Interviewer: The target is a PaaI family thioesterase from Pseudomonadota, with this sequence: MMVTHAPYAVALGMKYVSSSADGRGSILLPWRADIVGIDGSDILSPGAVTALIDHACGLAIMAGFGLTANPATLDLRIDHMRPAKPRMDVTCSAHCYKATRTIAFLRAEAWDTSSDDPIATAQAAFILNRREG

The starting design is a 73-residue minibinder: HLFEKFILDFIKALKKFLKFMEKEGGGSDKARVSIEKLKDDDGEPRFRVSFRFFKNPYFLLDFLILFIRRRRS

Predicted structure:
Amino acid sequence: MMVTHAPYAVALGMKYVSSSADGRGSILLPWRADIVGIDGSDILSPGAVTALIDHACGLAIMAGFGLTANPATLDLRIDHMRPAKPRMDVTCSAHCYKATRTIAFLRAEAWDTSSDDPIATAQAAFILNRREG
Amino acid sequence: HLFEKFILDFIKALKKFLKFMEKEGGGSDKARVSIEKLKDDDGEPRFRVSFRFFKNPYFLLDFLILFIRRRRS
């Protein structure tokens, strides 16, 4: 079990939404004043959105391969298309769409209102540090 | 304007943090960040932010927690 992931996700207030064995995972980041980017804007920090995306990718991998996959971020490319609306929660869904023995490839999208209008999209590669004997 | 400020402030702080961690970690944890402003016909800027890590998969999350919380103090 990857206990160190849970403390950081809890610190930012991330909440599990769903996952599936075909390598999908979704996480919600509730809006909080202490994670806004600019005082007075009420808009979630791009850093918080980045953390949400990275964590959702990890969840998707673990959903598809189990906790022994022990994923590690190698590359993460995020296209930030617009800021989240003020005081809005953000949801991220990630999908591990291909994996080799040592590398998993993911797509993710984050949105405030609807997945049809994302605030950011991402492509990622994670190293799989498998621990099965 | 505001969106660009959000992104640029984040990247500037992240680059400083990565440089600090490289010195404190003895230069063994190599991570890079880059930003590209995307051309946009609707007048709204978009930004591509890329991270490349080799050793510590949770390094980014550690930074983001510290960065976000420090800005609120």

How does it sit?

Designer: All structures and outcomes here are computed, and none is measured. The binder's second strand pairs with the target strand running from L74 to H80. Its first helix covers target I38, P46 and H80 through P83, while its second helix lies against target Y8, L12 and the helical stretch from G47 to D54.

Interviewer: What does F47D/L60G do to the binder?

Designer: It is predicted to impair binding severely. Binder F47, in the second strand, had a backbone hydrogen bond with target H80, and L60, in the second helix, touched target T50 and D54. Now no reliable pose emerges. Aspartate suits strands poorly and glycine destabilizes helices, so either could be responsible.

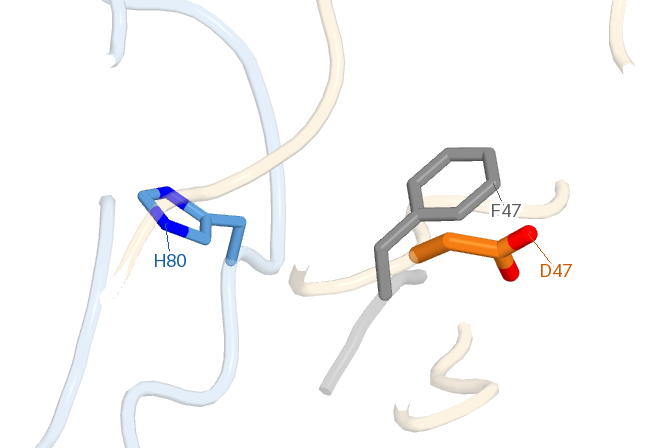
F47D near target H80, with the variant laid onto the earlier pose; old side chains are gray, new ones orange and target residues blue. The close-ups each come from a single predicted structure, whose polar contacts are dashed; a bond that most other predictions lack is treated as absent in the text.

Interviewer: And Y58L/I65F?

Designer: It scores level with the start, which remains the baseline. Binder loop residue 58 trades a faint contact with target N70 for a backbone bond to T73. In the second helix, F65 reaches target A11 and L12 as well as Y8, but contacts lost elsewhere may offset these gains.

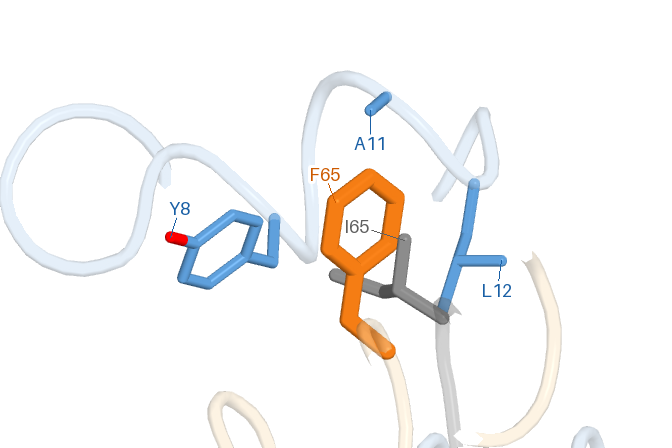
I65F with target Y8, A11 and L12.

Interviewer: How about F3Y/L38M?

Designer: Predicted binding is essentially unchanged. In the binder's first helix, tyrosine keeps the ring against target H80, R82 and P83, loses M81 and hydrogen-bonds to the R82 backbone. Binder residue 38, in the first strand, only grazes target D79 either way.

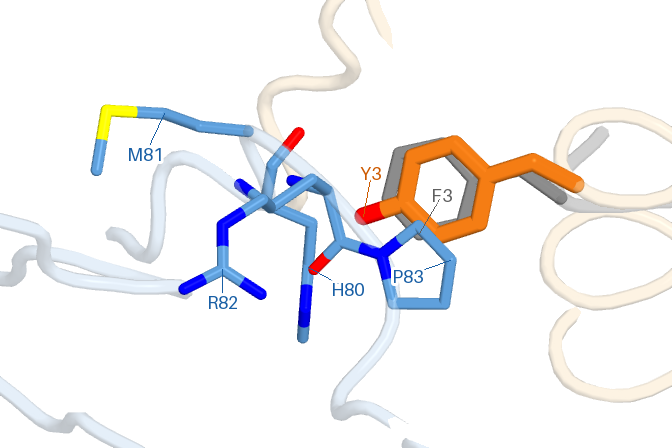
F3Y with target H80, M81, R82 and P83.

Interviewer: What happens with L60F/F67W?

Designer: It ranks higher and becomes the baseline. Both sit in the binder's second helix. F60 keeps target T50 and D54 and adds A51 and L76, plausibly filling the space between the target's helix and strand. W67 brushes target D34 through G37, besides the S45 that phenylalanine skimmed. Either substitution could supply the gain.

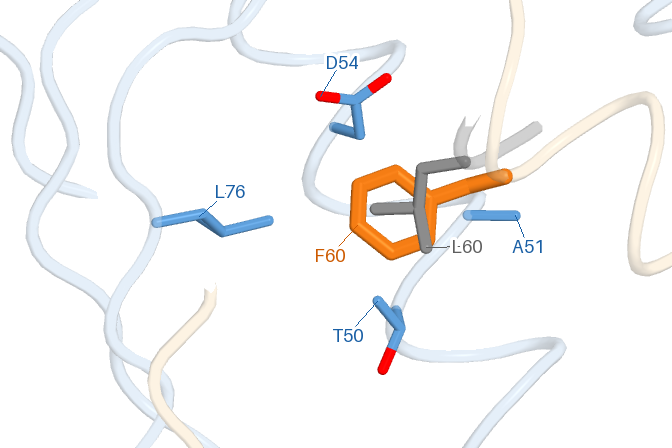
L60F with target T50, A51, D54 and L76.

Interviewer: And F6I/F51L?

Designer: The model sees little difference, so the baseline stands. In the binder's first helix, I6 keeps target I38, I43 and P46 but loses G37 and S41. In the second strand, L51 retains only its backbone bond to target L76, losing side-chain contact there and at T50. A new salt bridge from binder R52 to target D75 may compensate.

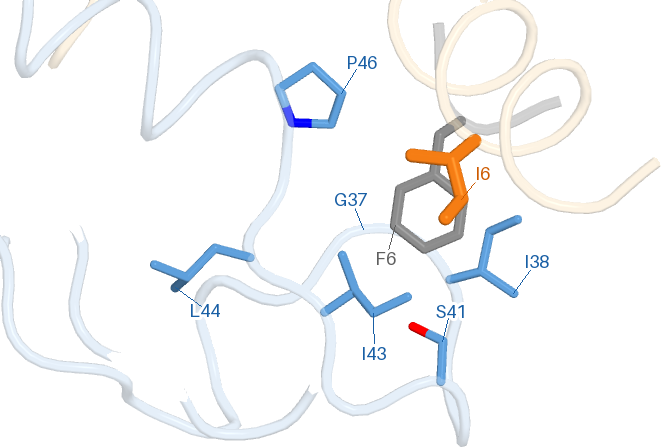
F6I with target G37, I38, S41, I43, L44 and P46.

Interviewer: What does R48Y/I65M bring?

Designer: Weaker predicted binding. Binder R48, in the second strand, formed a salt bridge with target D79 despite the like charge of nearby R77. Tyrosine touches both but cannot pair charges, although binder R46 picks up a bridge to D79. M65 trades target L12 for P7 and A11, so both positions are suspects.

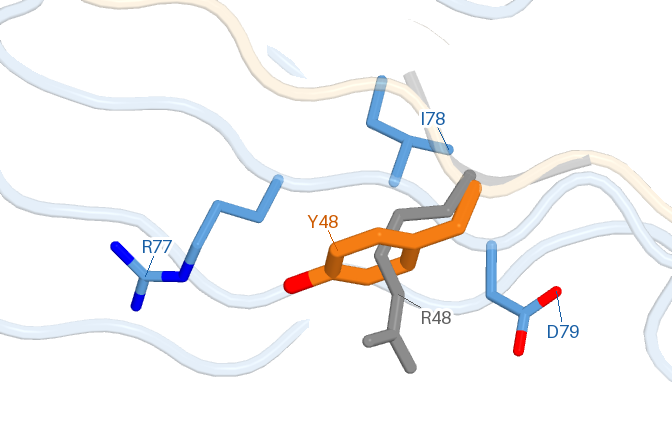
R48Y with target R77, I78 and D79.

Interviewer: How does F3L/I7N fare?

Designer: It scores below the baseline. These first-helix binder residues together covered target P46 and H80 through P83. L3 has no lasting contact, polar N7 just brushes target P83, and the pose shifts. That suggests their hydrophobic bulk helps seat the helix.

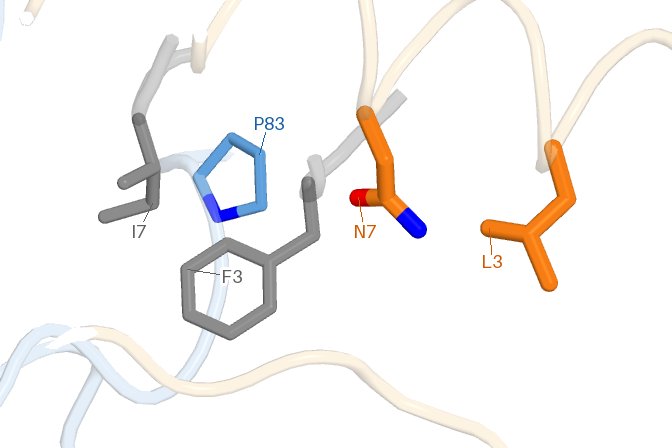
F3L/I7N near target P83, with the old binder laid onto the new pose.

Interviewer: And R46I/V49T?

Designer: This pair is predicted to improve binding and is carried forward. In the binder's second strand, I46 touches target D79 as well as the M81 that arginine reached. T49 keeps valine's backbone bond to target I78 and adds a hydrogen bond to H80. Both side chains suit strands, and their contributions are not separated.

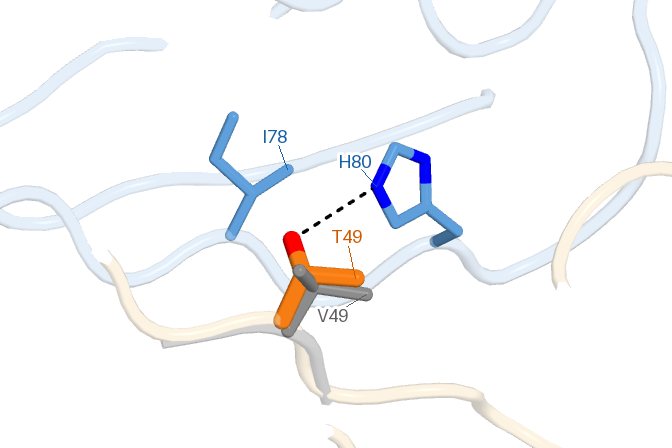
V49T with target I78 and H80.

Interviewer: What about F47M/F60L?

Designer: It ranks far lower. Binder L60 keeps target D54 but loses T50, A51 and L76, while M47 preserves the backbone bond to target H80. Since the starting design also had leucine at 60, the size of the drop hints that F47 matters too, perhaps within the binder's own fold.

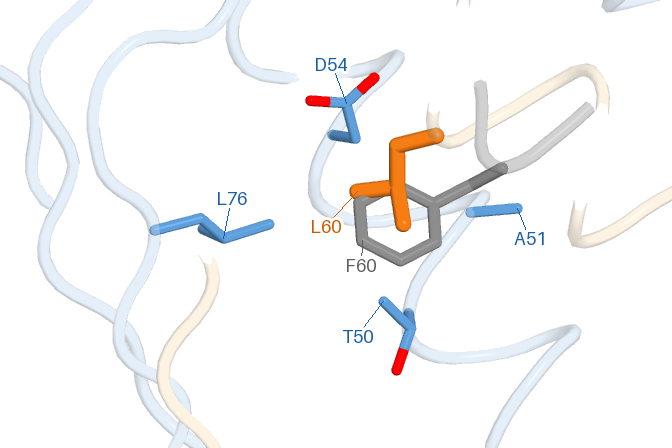
F60L with target T50, A51, D54 and L76.

Interviewer: And D62K/R71K?

Designer: It ranks alongside the baseline, which stays. In the binder's second helix, K62 leans on target Y8, which aspartate hardly reached. K71 keeps the salt bridge to target D39 but loses arginine's hydrogen bond to the V36 backbone.

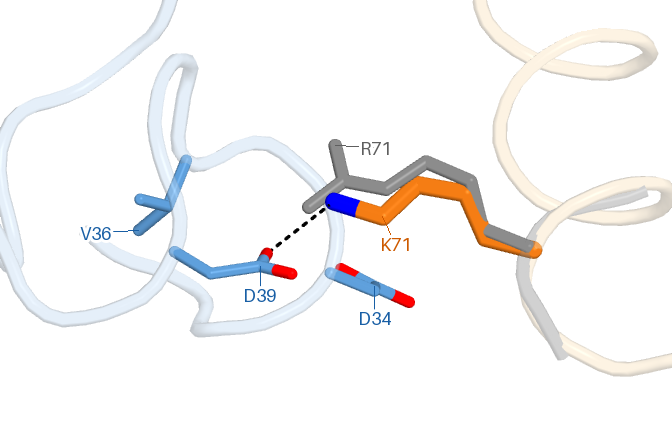
R71K with target D34, V36 and D39.

Interviewer: What comes of I35F/I68F?

Designer: It is less likely to bind, by the model. Binder residue 35, in the first strand, stays clear of the target. In the second helix, F68 loses target D34, keeps I35 and adds L12, S45, G47 and A48. Yet the binder's first helix sheds contacts, so the added bulk may disturb its seating.

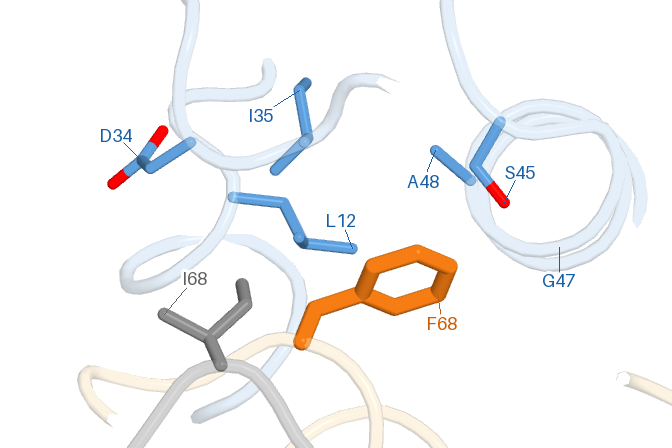
I68F with target L12, D34, I35, S45, G47 and A48.

Interviewer: And I46S/F47Q?

Designer: Predicted binding is far weaker. These binder residues lay along target D79, H80 and M81, and with both polar, no dependable pose forms. Replacing F47 has now repeatedly accompanied a large drop, although always with a second substitution.

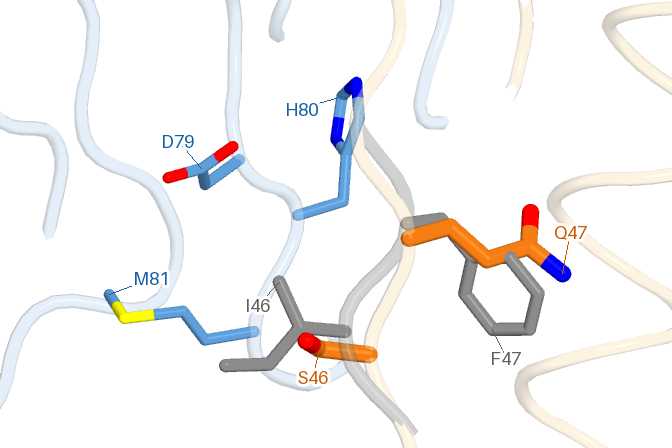
I46S/F47Q with target D79, H80 and M81.

Interviewer: How does F6E/Y58K compare?

Designer: It ranks lower. Binder E6 loses target S41 and I43 and puts a charge beside I38 and P46, probably a poor match for that nonpolar patch. Binder K58 also gives up tyrosine's contact with target H5.

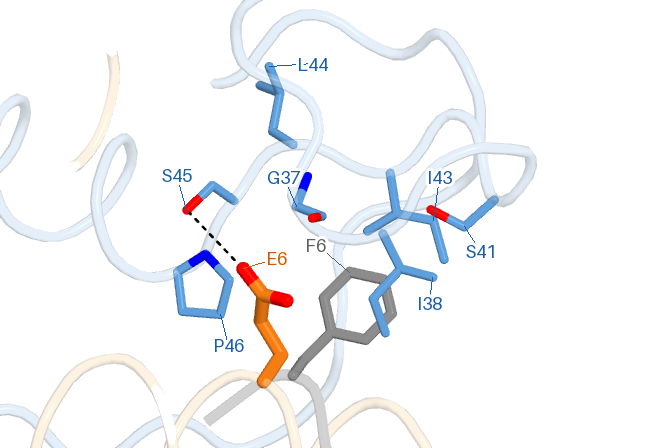
F6E with target G37, I38, S41, I43, L44, S45 and P46.

Interviewer: What about T49V/L61K?

Designer: That is predicted to impair binding. Binder V49 lacks the hydroxyl that bonded to target H80. In the second helix, K61 exchanges hydrophobic contact with target L12 and M14 for Y8 and a salt bridge to D54, which apparently does not cover the losses.

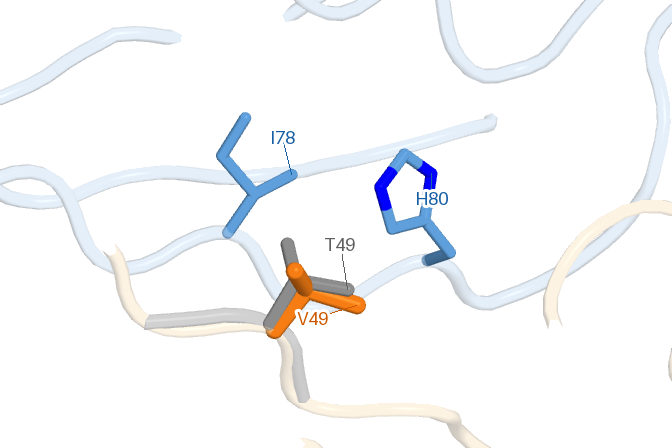
T49V with target I78 and H80.

Interviewer: And L2I/F51L?

Designer: It scores below the baseline. Binder residue 2, in the first helix, only skims target I38 either way. L51 again loses side-chain contact with target T50 and L76, and binder F60 loses target A51 and D54. F51L was tolerated alongside F6I, so its cost may depend on context.

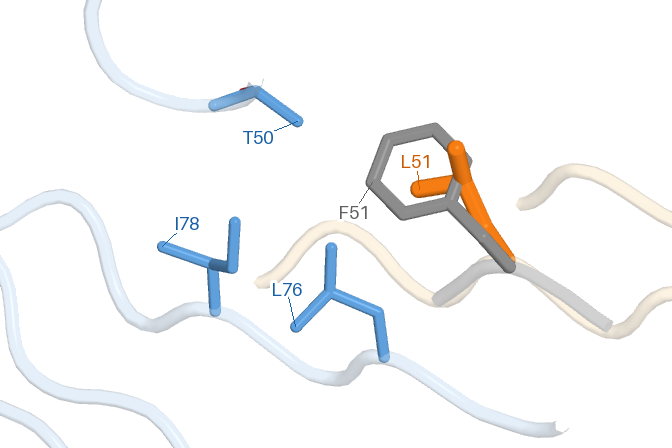
F51L with target T50, L76 and I78.

Interviewer: What does S50D/F51Y do?

Designer: The model ranks it lower. In the binder's second strand, D50 turns serine's faint contact with target R77 into a salt bridge, and Y51 keeps phenylalanine's contacts. Those local contacts do not explain the drop, though the binder's first helix loses some hold on target M81, S41 and P46.

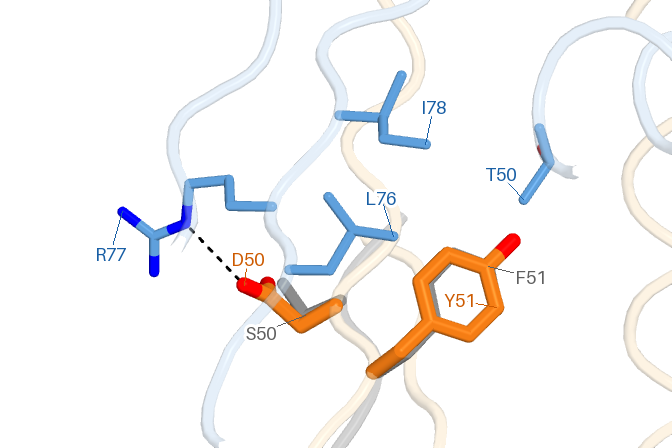
S50D/F51Y with target T50, L76, R77 and I78.

Interviewer: And D9A/R48K?

Designer: It scores far below the baseline. Binder residue 9, in the first helix, loses a marginal contact with target I38. K48 keeps the salt bridge to target D79 but no longer rests against R77 and D79. Arginine's broad, flat end may matter, though such small changes hardly account for so large a fall.

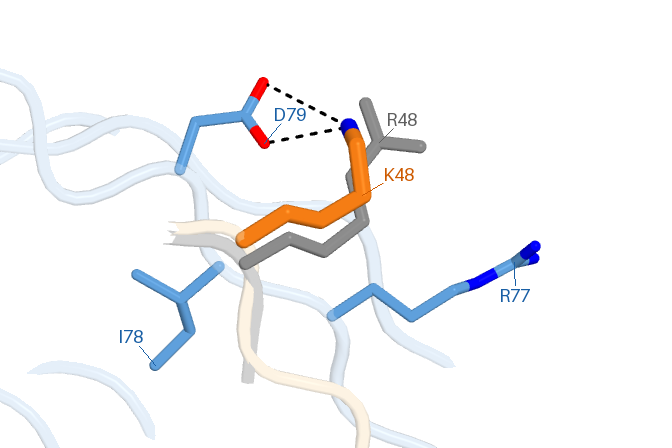
R48K with target R77, I78 and D79.

Interviewer: How about I65M/R71K?

Designer: Predicted binding is weaker. Binder M65 keeps target Y8 but loses L12, and K71 again loses the bond to target V36. R71K was tolerated with D62K, whereas both steps containing I65M rank lower, which points tentatively to the methionine.

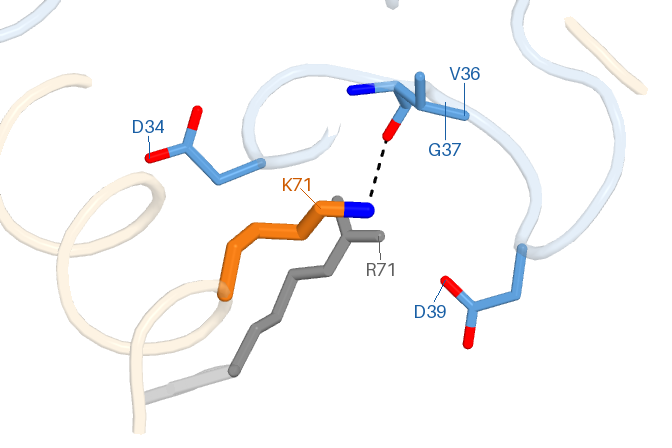
R71K with target D34, V36, G37 and D39.

Interviewer: And F6L/R52K?

Designer: It scores above the baseline and replaces it. Binder L6 keeps target G37, I38, I43 and P46, losing only S41. In the second strand, K52 forms a salt bridge with target D75, which arginine only grazed in the baseline, and binder D62 gains a hydrogen bond to target H5. Variants where R52 bridged to D75 did not rank higher, so that pairing may not be the whole explanation.

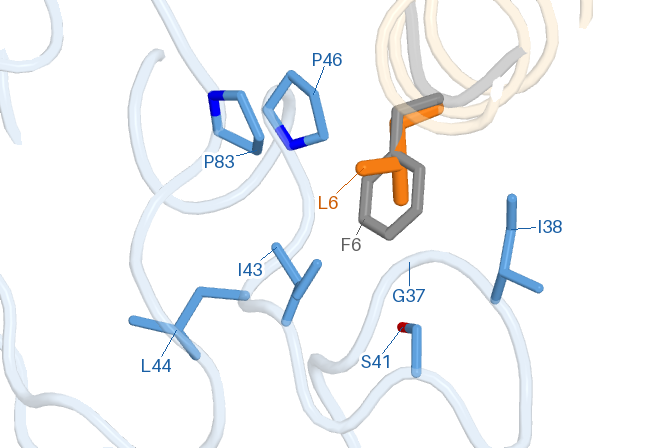
F6L with target G37, I38, S41, I43, L44, P46 and P83.

Interviewer: Which design comes out best overall?

Designer: The one carrying F6L/R46I/V49T/R52K/L60F/F67W. It ranks far above the start, with a confidently predicted interface.

Its sequence is: HLFEKLILDFIKALKKFLKFMEKEGGGSDKARVSIEKLKDDDGEPIFRTSFKFFKNPYFFLDFLILWIRRRRS

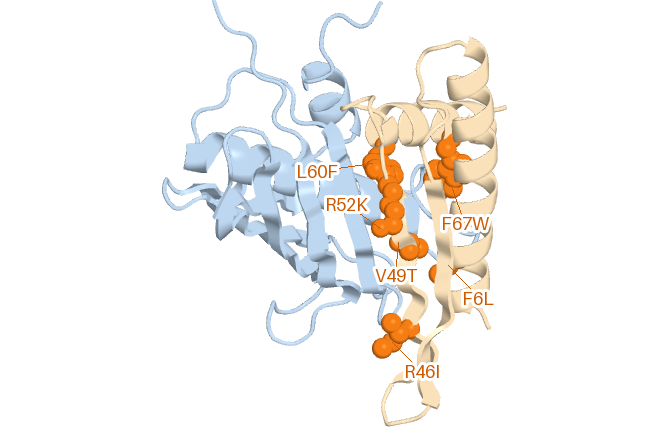
The final complex, with the target pale blue, the binder pale orange and side chains that differ from the start as orange spheres.

Interviewer: So what does this target want from a binder?

Designer: The predictions favor a strand paired with target T73 through H80. Along it, they favor binder I46 against target M81, R48 and K52 opposite the acidic D79 and D75, T49 bonding to H80, and F51 over T50 and L76. Binder F47 looks worth keeping, even though its target contact is through the backbone.

On the binder's first helix, they favor an aromatic at 3 for target H80 through P83, and hydrophobic residues at 6, 7 and 10 around target P46. On the second, they favor F60 against target T50, A51 and D54, aliphatic residues at 61, 64, 65 and 68 across target Y8, L12, M14 and I35, W67 by target G37, and a positive charge at 71 for target D39.

They argue against charge at binder positions 6 and 61, a polar residue at 7, glycine at 60, methionine at 65, extra bulk at 68, and replacing F47 or R48. Because the substitutions come in pairs, each of these preferences is an inference, and extra contacts or a new salt bridge do not guarantee stronger predicted binding.